Mutational analysis of an antibody Fv against a DUF6950 domain-containing protein

The target is a DUF6950 domain-containing protein from Pseudosulfitobacter pseudonitzschiae.

Target sequence: MTGIARLPDWRQRLQTYIQDVSRTPFEEGVNDCALFLAGGVAAMTGVDYGAPFRGRYTTIRGGLRVLRRAGFEDHVALAQHHLAAKPVAFANVGDGAIVLSGNERALGIVQGPNVFVLRPEGLGHVPLAAAHSVLVV

Starting Fv, with each chain numbered sequentially: VH: QVQLVQSGAEVKKPGASVKVSCKASGYSFSLSLMHWVRQAPGQRPEWMGWILIRFGSTKYSQKFQDRVNLTRDTSASTVFMELINLRFEDTAIYYCIRSPNDYPWGQGTLVTVSS VL: EIVLTQSPLSLPVTLGQPASISCRSSQDLTDLPGKNMLNWFQQRPGQSPRRLIYKASNRDSGVPDRFSGSGSGTDFTLRISRVEAEDIGVYYCMQTYEYPLTFGQGTRLEIK

Here is the predicted structure of the unmutated complex.
């Protein structure tokens, strides 16, 4: 199967991951907006689609540079390459979400009526209703 | 409060290898990088590489990539730095450093290479 | 690799007087406007280094406000407004703009 199935205990793994993110300072290449969804997918499935990029950059410019060298315009393009889209109406807890943050697209993790997003100031949330699309996890 | 406790000083002969441990206590270890830096007498600190604890992936300085190996034991919250084919110039204090928090340093491990 | 050059390498100072340490980078350390990937560490005698300043101008928690960082691009300064006896040690700048991470030579601060 090309799709990656969730582990039996994915809810506990996701909860632990979100706690770890909330306790960890924001840092490009380690705990940042580009790697947030990838870390959640890794927690739920055991597969890290962000692995080639994790720890490989220390700046926003560096992150964009390594993504573009690999053929991805940005972190959203990377996620869309690995995760199938579905309508927001079919979102489940743990799915990825593409939301608008300022003038830029951001990646989040669905947690019911809200979507967690990681920003430089820390972990926050936006309404699921504001998502443009959902990415199957 | 994160504390990094390293293994004790070592004396080695040229051509041998050394393995230094670094044990973390306190907070969750999983999302951190563990860096290794050395400082030879009278020299500036020199970055050797990092290991990502949760996933085991590594990045090495080009200078050390053929001789350094970083590993971890997540159950013991411990990282290991192995440096092989030791030379006299490898005499230094070796430090582990955790990021991204406040970048705490271990207490350092003196490795002396002498014949 | 990015080379960091500190000056002075030795800095004798009278207690209560200000001290300034310079760090010059071989290339621009700016990620975004106002975000410069330069850090300052203090190493007291017999101790491991401790971070004082991150991203050029942000003090870490618990660092006295007599320490401040400034500068941008390629030129950075660590300033101690009033030197105290506990400030004796070696100060290093370190860049996190790109790998490999690199350090300055260090500046030894001593009380005169």

All structures and binding outcomes described here are computational predictions, not measurements.

Trial 1 introduces VH S28N + VH L33M, and in simulations of the complex the variant binds more favorably than the starting design. VH Ser28 only grazes target Asp20, whereas the longer asparagine rests against it and forms a hydrogen bond. VH Met33 lies on target Val30, as the leucine does. Elsewhere, VH Leu31 gains packing against target Tyr17 and VH Tyr103 against target Glu27, while hydrogen bonds from the VH Thr58 backbone to target Arg56 and from VL Tyr97 to target Arg61 disappear. Pairing an amide with a carboxylate plausibly helps, although neither mutation is tested alone. The variant becomes the current lead.

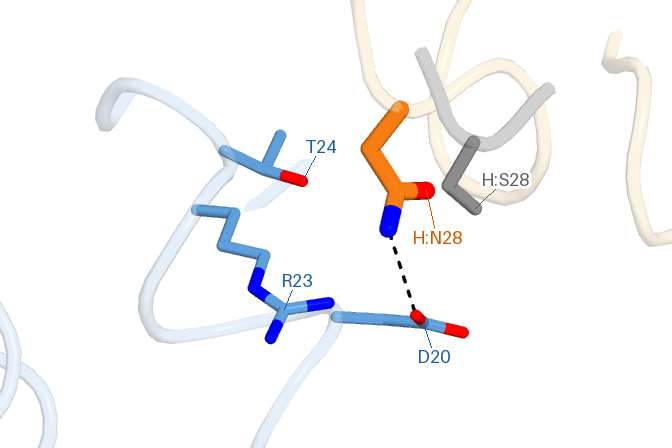
VH S28N beside target Asp20, Arg23 and Thr24, with the old side chain in gray, the new one in orange and target residues in blue. Dashes in these pictures mark polar contacts in a single prediction; the description keeps to bonds found in a majority of the models.

After VH F55W + VL D31I in trial 2, the binder is predicted to show a large loss in affinity relative to the current lead. In the lead, VH Phe55 lies against target Asp48 and Arg54, while VL Asp31 contacts target Thr59 and Ile60 and hydrogen bonds to the backbone of target Ile60 and Arg61. An isoleucine side chain cannot make such bonds, and tryptophan needs more room than phenylalanine. Either could matter, but the variant cannot be placed reliably on the target, and it is set aside.

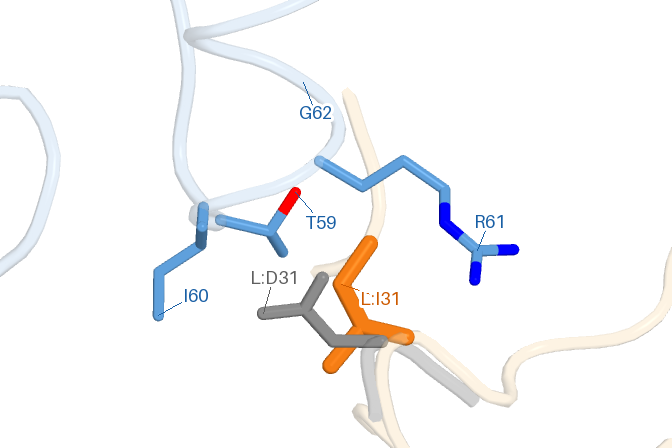
VL D31I with target Thr59, Ile60, Arg61 and Gly62.

Carrying VH L31Y + VH F55Y in trial 3, the binder is expected to attach less firmly than the current lead. VH Leu31 fits against target Tyr17, Asp20, Val21 and Thr24, but tyrosine retains only Asp20 and Thr24, suggesting that a flat ring suits this helical surface less well than a branched aliphatic group. Target Asp20 also loses its hydrogen bond from VH Ser30 and its packing with VH Asn28. VH Tyr55 keeps target Arg54 but leaves Asp48. This trial cannot apportion the cost, and the lead stands.

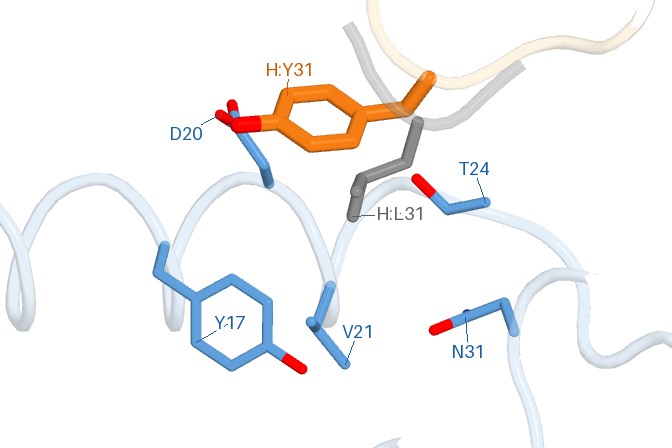
VH L31Y with target Tyr17, Asp20, Val21, Thr24 and Asn31.

In trial 4, the VH S30P + VH L31N variant's computed affinity decreases relative to the current lead. Proline has no hydroxyl to replace the hydrogen bond between VH Ser30 and target Asp20. VH Asn31 still touches target Asp20 and Thr24, even adding a hydrogen bond to the threonine, but gives up target Tyr17 and Val21. The new bond apparently does not repay these combined losses, and neither mutation is kept.

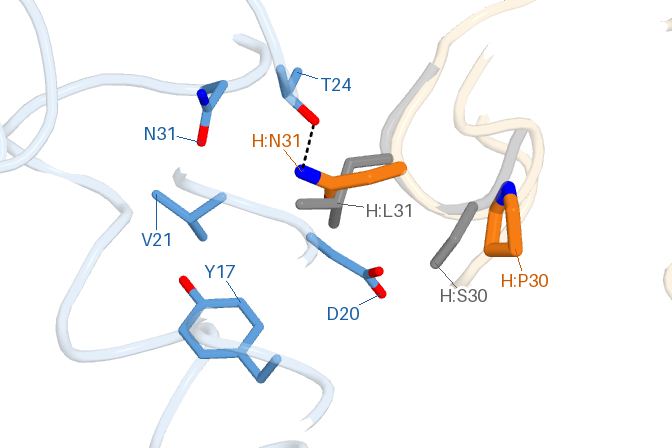
VH S30P + VH L31N with target Tyr17, Asp20, Val21, Thr24 and Asn31.

Trial 5 makes VH M33I + VH W50L, which the model suggests would compromise binding relative to the current lead. VH Ile33 preserves the contact with target Val30, although VH Pro100 loses its own. VH Trp50 covers target Gly55, which leucine scarcely reaches, and VH Leu52 now contacts that glycine. Because glycine leaves the backbone exposed, a broad indole may be a particularly good cover, though the effect of VH Ile33 cannot be separated. The lead is unchanged.

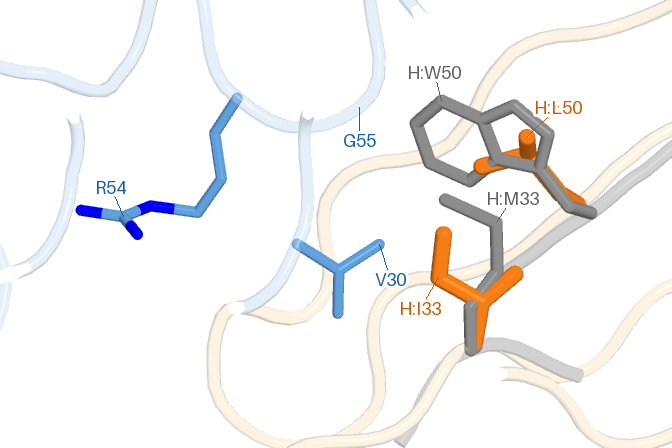
VH M33I + VH W50L with target Val30, Arg54 and Gly55.

In the simulations of trial 6, VH Y103S + VL D31G binds far less favorably than the current lead and is discarded. Serine removes the ring through which VH Tyr103 reaches target Glu27 to pack and hydrogen bond. Glycine removes the carboxylate that VL Asp31 presents to the backbone of target Ile60 and Arg61. No dependable complex emerges to show which loss matters more.

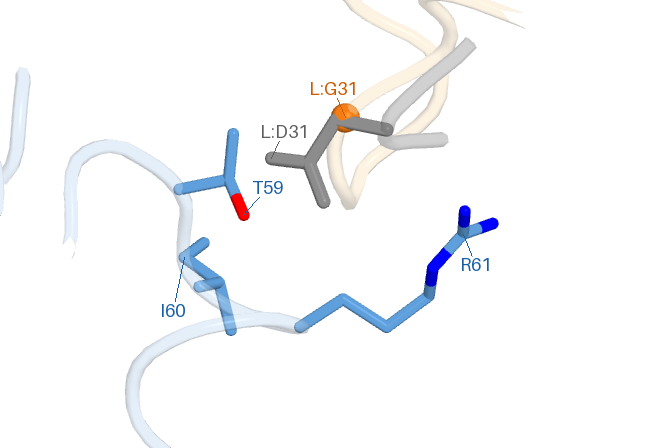
VL D31G with target Thr59, Ile60 and Arg61.

After VH P100F + VL D31Y in trial 7, predicted affinity falls far below that of the current lead, which is retained. The compact VH Pro100 nestles among target Thr24, Pro25, Glu27 and Val30, and VL Asp31 sits close to the target backbone. Aromatic rings might crowd either site, and tyrosine also forfeits the aspartate's charge. The variant's binding mode is too uncertain to confirm this.

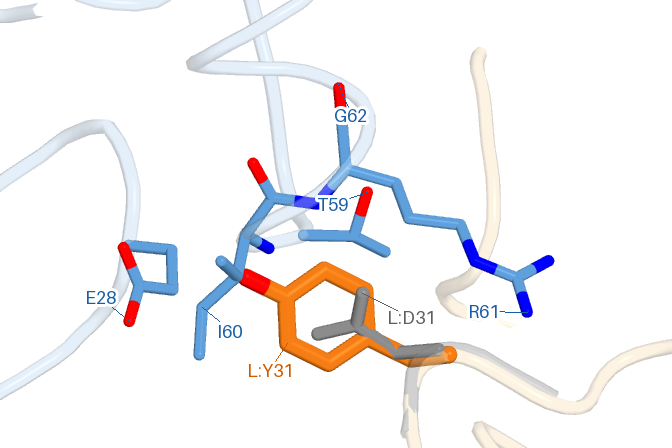
VL D31Y, superimposed on the current lead's pose, with target Glu28, Thr59, Ile60, Arg61 and Gly62.

Carrying VL D31M + VL Y97P in trial 8, the binder is expected to attach far less firmly than the current lead. VL Tyr97 leans on target Thr59 and hydrogen bonds through its backbone to target Thr58. Proline removes the aromatic ring and constrains that backbone, while methionine is a poor substitute for the hydrogen-bonding carboxylate of VL Asp31. Both could loosen the hold on the same target segment, though no trustworthy structure is available. Neither is carried forward.

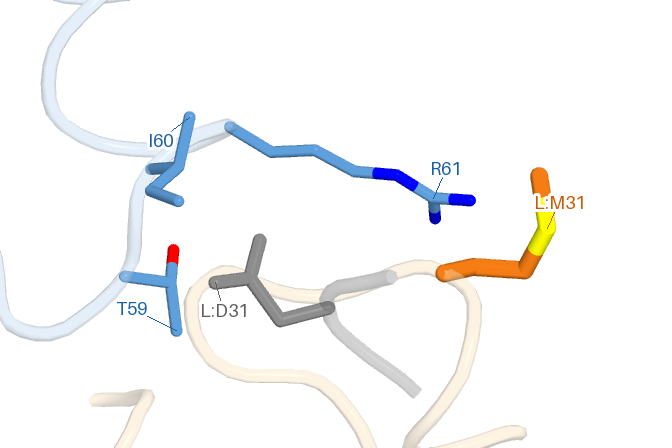
VL D31M, superimposed on the current lead's pose, with target Thr59, Ile60 and Arg61.

In trial 9, the VH W50N + VL D31S variant's computed affinity decreases sharply, leaving the current lead in place. Asparagine offers much less surface to target Gly55 than tryptophan does. Serine is polar, but being shorter than aspartate and uncharged, it may engage the backbone of target Ile60 and Arg61 poorly. These remain inferences, since the model does not settle on a bound arrangement.

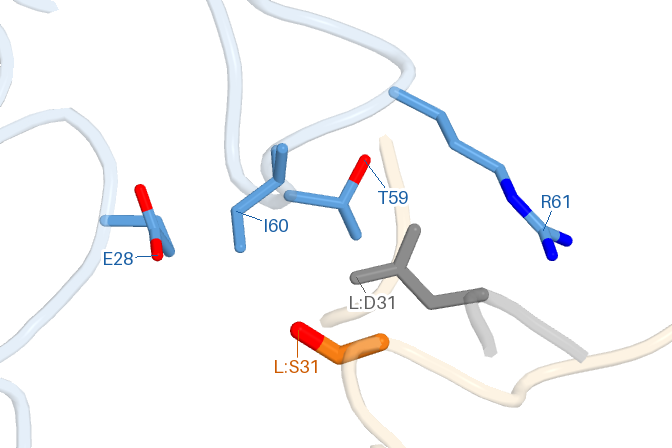
VL D31S with target Glu28, Thr59, Ile60 and Arg61.

Trial 10 makes VH F55H + VL E98T, which would be expected to compromise binding relative to the current lead. VH His55 touches target Ala51 in place of the phenylalanine's partners, Asp48 and Arg54. VL position 98 only brushes target Thr58 with either side chain. Losing an aromatic face against the arginine is a plausible cause, although removal of the VL charge could contribute. The pair is dropped.

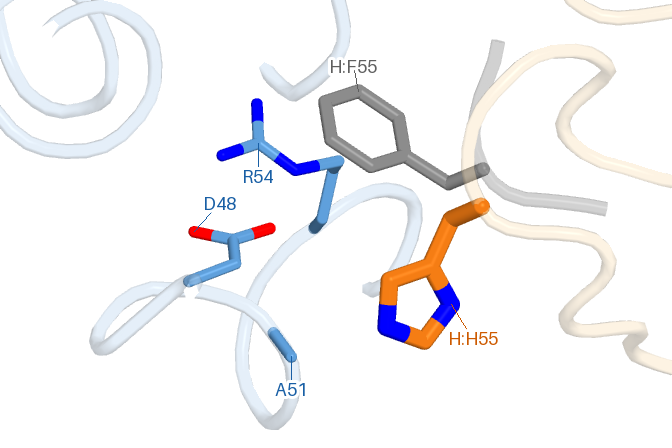
VH F55H with target Asp48, Ala51 and Arg54.

In the simulations of trial 11, VH N101S + VL Y99V binds far less favorably than the current lead. VH Ser101 keeps the asparagine's contact with target Pro25 and adds a backbone hydrogen bond to target Glu27. VL Tyr99 rests on target Thr58, which the shorter valine hardly reaches. The ring may be an important support, but these modest contact changes do not explain so large a decline. The lead stays.

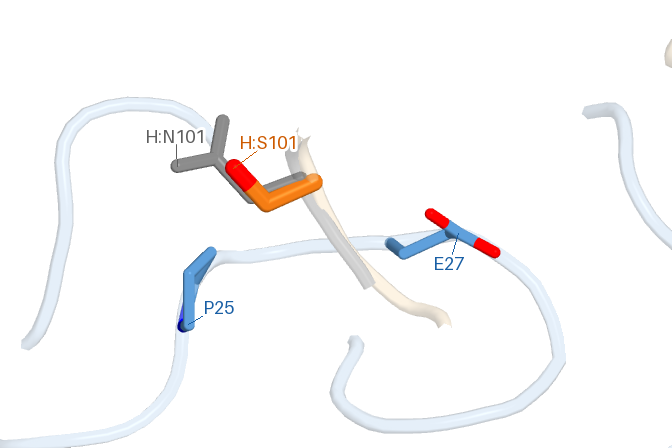
VH N101S with target Pro25 and Glu27.

After VH L31H + VH S99R in trial 12, the binder shows a predicted loss in affinity relative to the current lead. Of the leucine's partners, VH His31 retains only target Asp20, which loses its hydrogen bond from VH Ser30. VH Arg99 packs against target Glu27, which serine merely grazes, but VH Pro100 parts from target Thr24 and Pro25. New contacts from VH Arg54 to target Tyr17 and Gly39, and from VH Phe55 to target Ala42, apparently fail to compensate. Neither mutation is adopted.

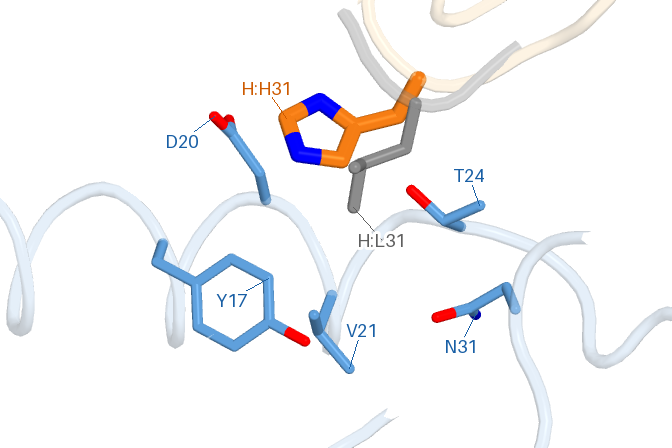
VH L31H with target Tyr17, Asp20, Val21, Thr24 and Asn31.

Carrying VH F55Y + VL M37F in trial 13, the binder is expected to attach more firmly than the current lead. VL Met37 only skims target Thr58 and Thr59, whereas the rigid phenylalanine packs against Thr59, perhaps filling a gap. VH Tyr55 again keeps target Arg54 and releases Asp48. Its presence here suggests that VH L31Y was the liability in trial 3, without proving that VH Tyr55 itself helps. Both mutations enter the current lead.

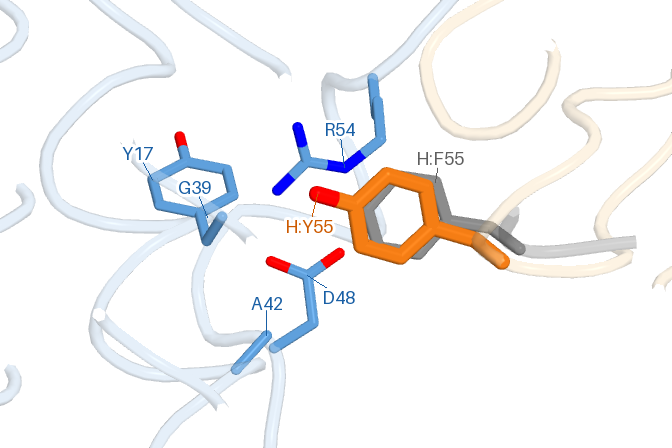
VH F55Y with target Tyr17, Gly39, Ala42, Asp48 and Arg54.

In trial 14, the VH D102Y + VH Y103D variant's computed affinity increases over that of the current lead. VH Asp103 abandons the tyrosine's hydrogen bond and packing with target Glu27, while VH Tyr102, replacing an aspartate with no stable target contact, just brushes that glutamate. VH Ser99 now hydrogen bonds to target Glu27, and VH Leu52 reaches target Val30. However, VH Pro100 loses target Thr24 and Val30, and VH Asn101 loses target Pro25. CDR-H3 may settle differently, but the contacts do not clearly account for the gain. The variant becomes the current lead.

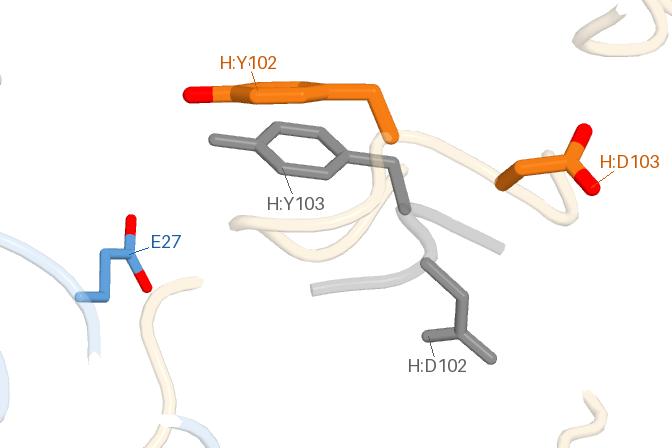
VH D102Y + VH Y103D with target Glu27.

Trial 15 makes VL D31T + VL F37M, which the model suggests would severely compromise binding relative to the current lead. VL Thr31 still touches target Thr59 but loses the packing with target Ile60 and the hydrogen bonds to the backbone of Ile60 and Arg61. These residues begin a helix, where exposed backbone amides typically favor a carboxylate. VL Met37 also surrenders the ring's packing against target Thr59, so both mutations may contribute. Neither is kept.

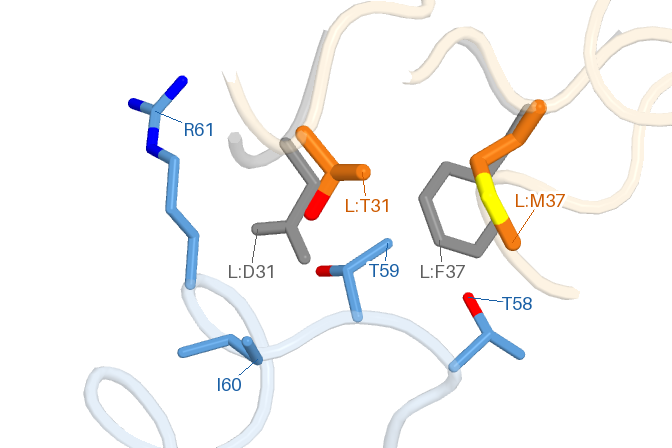
VL D31T + VL F37M with target Thr58, Thr59, Ile60 and Arg61.

In the simulations of trial 16, VH K59S + VL F37L binds about as favorably as the current lead. Serine removes the positive charge that VH Lys59 holds near target Arg56, while VL Leu37 trades the ring's packing for glancing contact with target Thr58 and Thr59. Relief of repulsion may offset lost packing, or both effects may be small. The lead is retained.

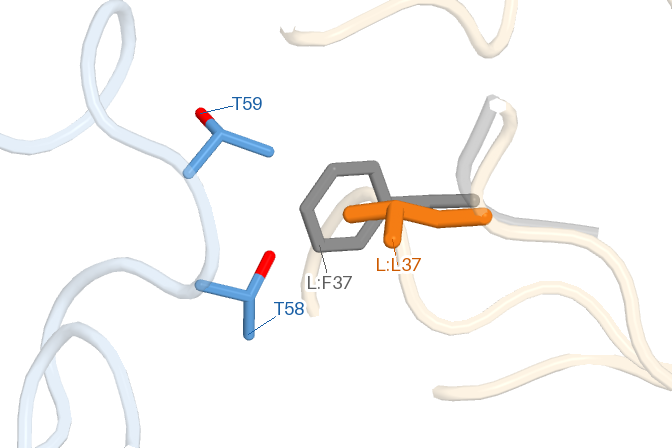
VL F37L with target Thr58 and Thr59.

The best design overall is that of trial 14, which carries VH S28N + L33M + F55Y + D102Y + Y103D and VL M37F. It is predicted to bind far more favorably than the starting design, and its interface is modelled with confidence.

Final Fv: VH: QVQLVQSGAEVKKPGASVKVSCKASGYNFSLSMMHWVRQAPGQRPEWMGWILIRYGSTKYSQKFQDRVNLTRDTSASTVFMELINLRFEDTAIYYCIRSPNYDPWGQGTLVTVSS VL: EIVLTQSPLSLPVTLGQPASISCRSSQDLTDLPGKNFLNWFQQRPGQSPRRLIYKASNRDSGVPDRFSGSGSGTDFTLRISRVEAEDIGVYYCMQTYEYPLTFGQGTRLEIK

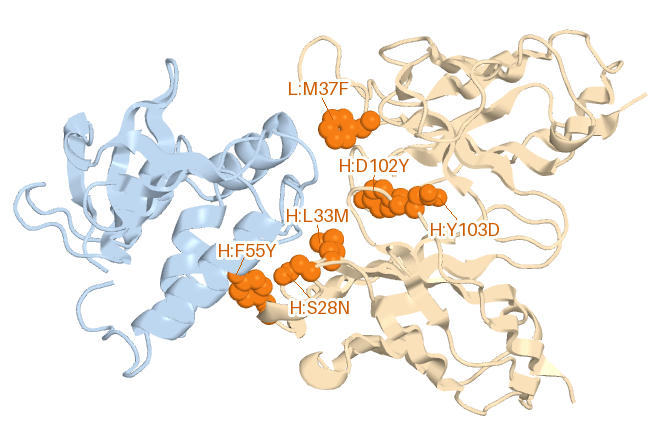
The final complex, with the target in pale blue, the binder in pale orange and side chains that differ from the start as orange spheres.

The predictions favor a binder that holds target Thr58 to Arg61 with VL. Aspartate at VL 31 meets the backbone at the start of the helix, and every variant replacing it fares far worse, although each carries a second mutation. Aromatic side chains at VL 37, 97 and 99 cover the target threonines, and the backbones of VL Thr96 and Tyr97 hydrogen bond to target Thr58.

In VH, the predictions favor leucine at 31 against target Tyr17 and Val21, with polar partners around target Asp20: hydrogen bonds from VH Asn28 and Ser30 and, in the final model, a salt bridge from VH Arg54. Hydrophobic VH Met33 and Leu52 cover target Val30, VH Trp50 lies over target Gly55, and VH Tyr55 both packs against and hydrogen bonds to target Arg54. Compact VH Ser99 and Pro100 serve target Glu27, and tyrosine at VH 103 is dispensable when VH 102 gains one. With the caveat that all mutations were tested in pairs, the predictions argue against polar or aromatic replacements at VH 31, smaller side chains at VH 50 or VL 99, histidine at VH 55, a bulky ring at VH 100, proline at VH 30 or VL 97 and, most consistently, loss of the VL Asp31 carboxylate.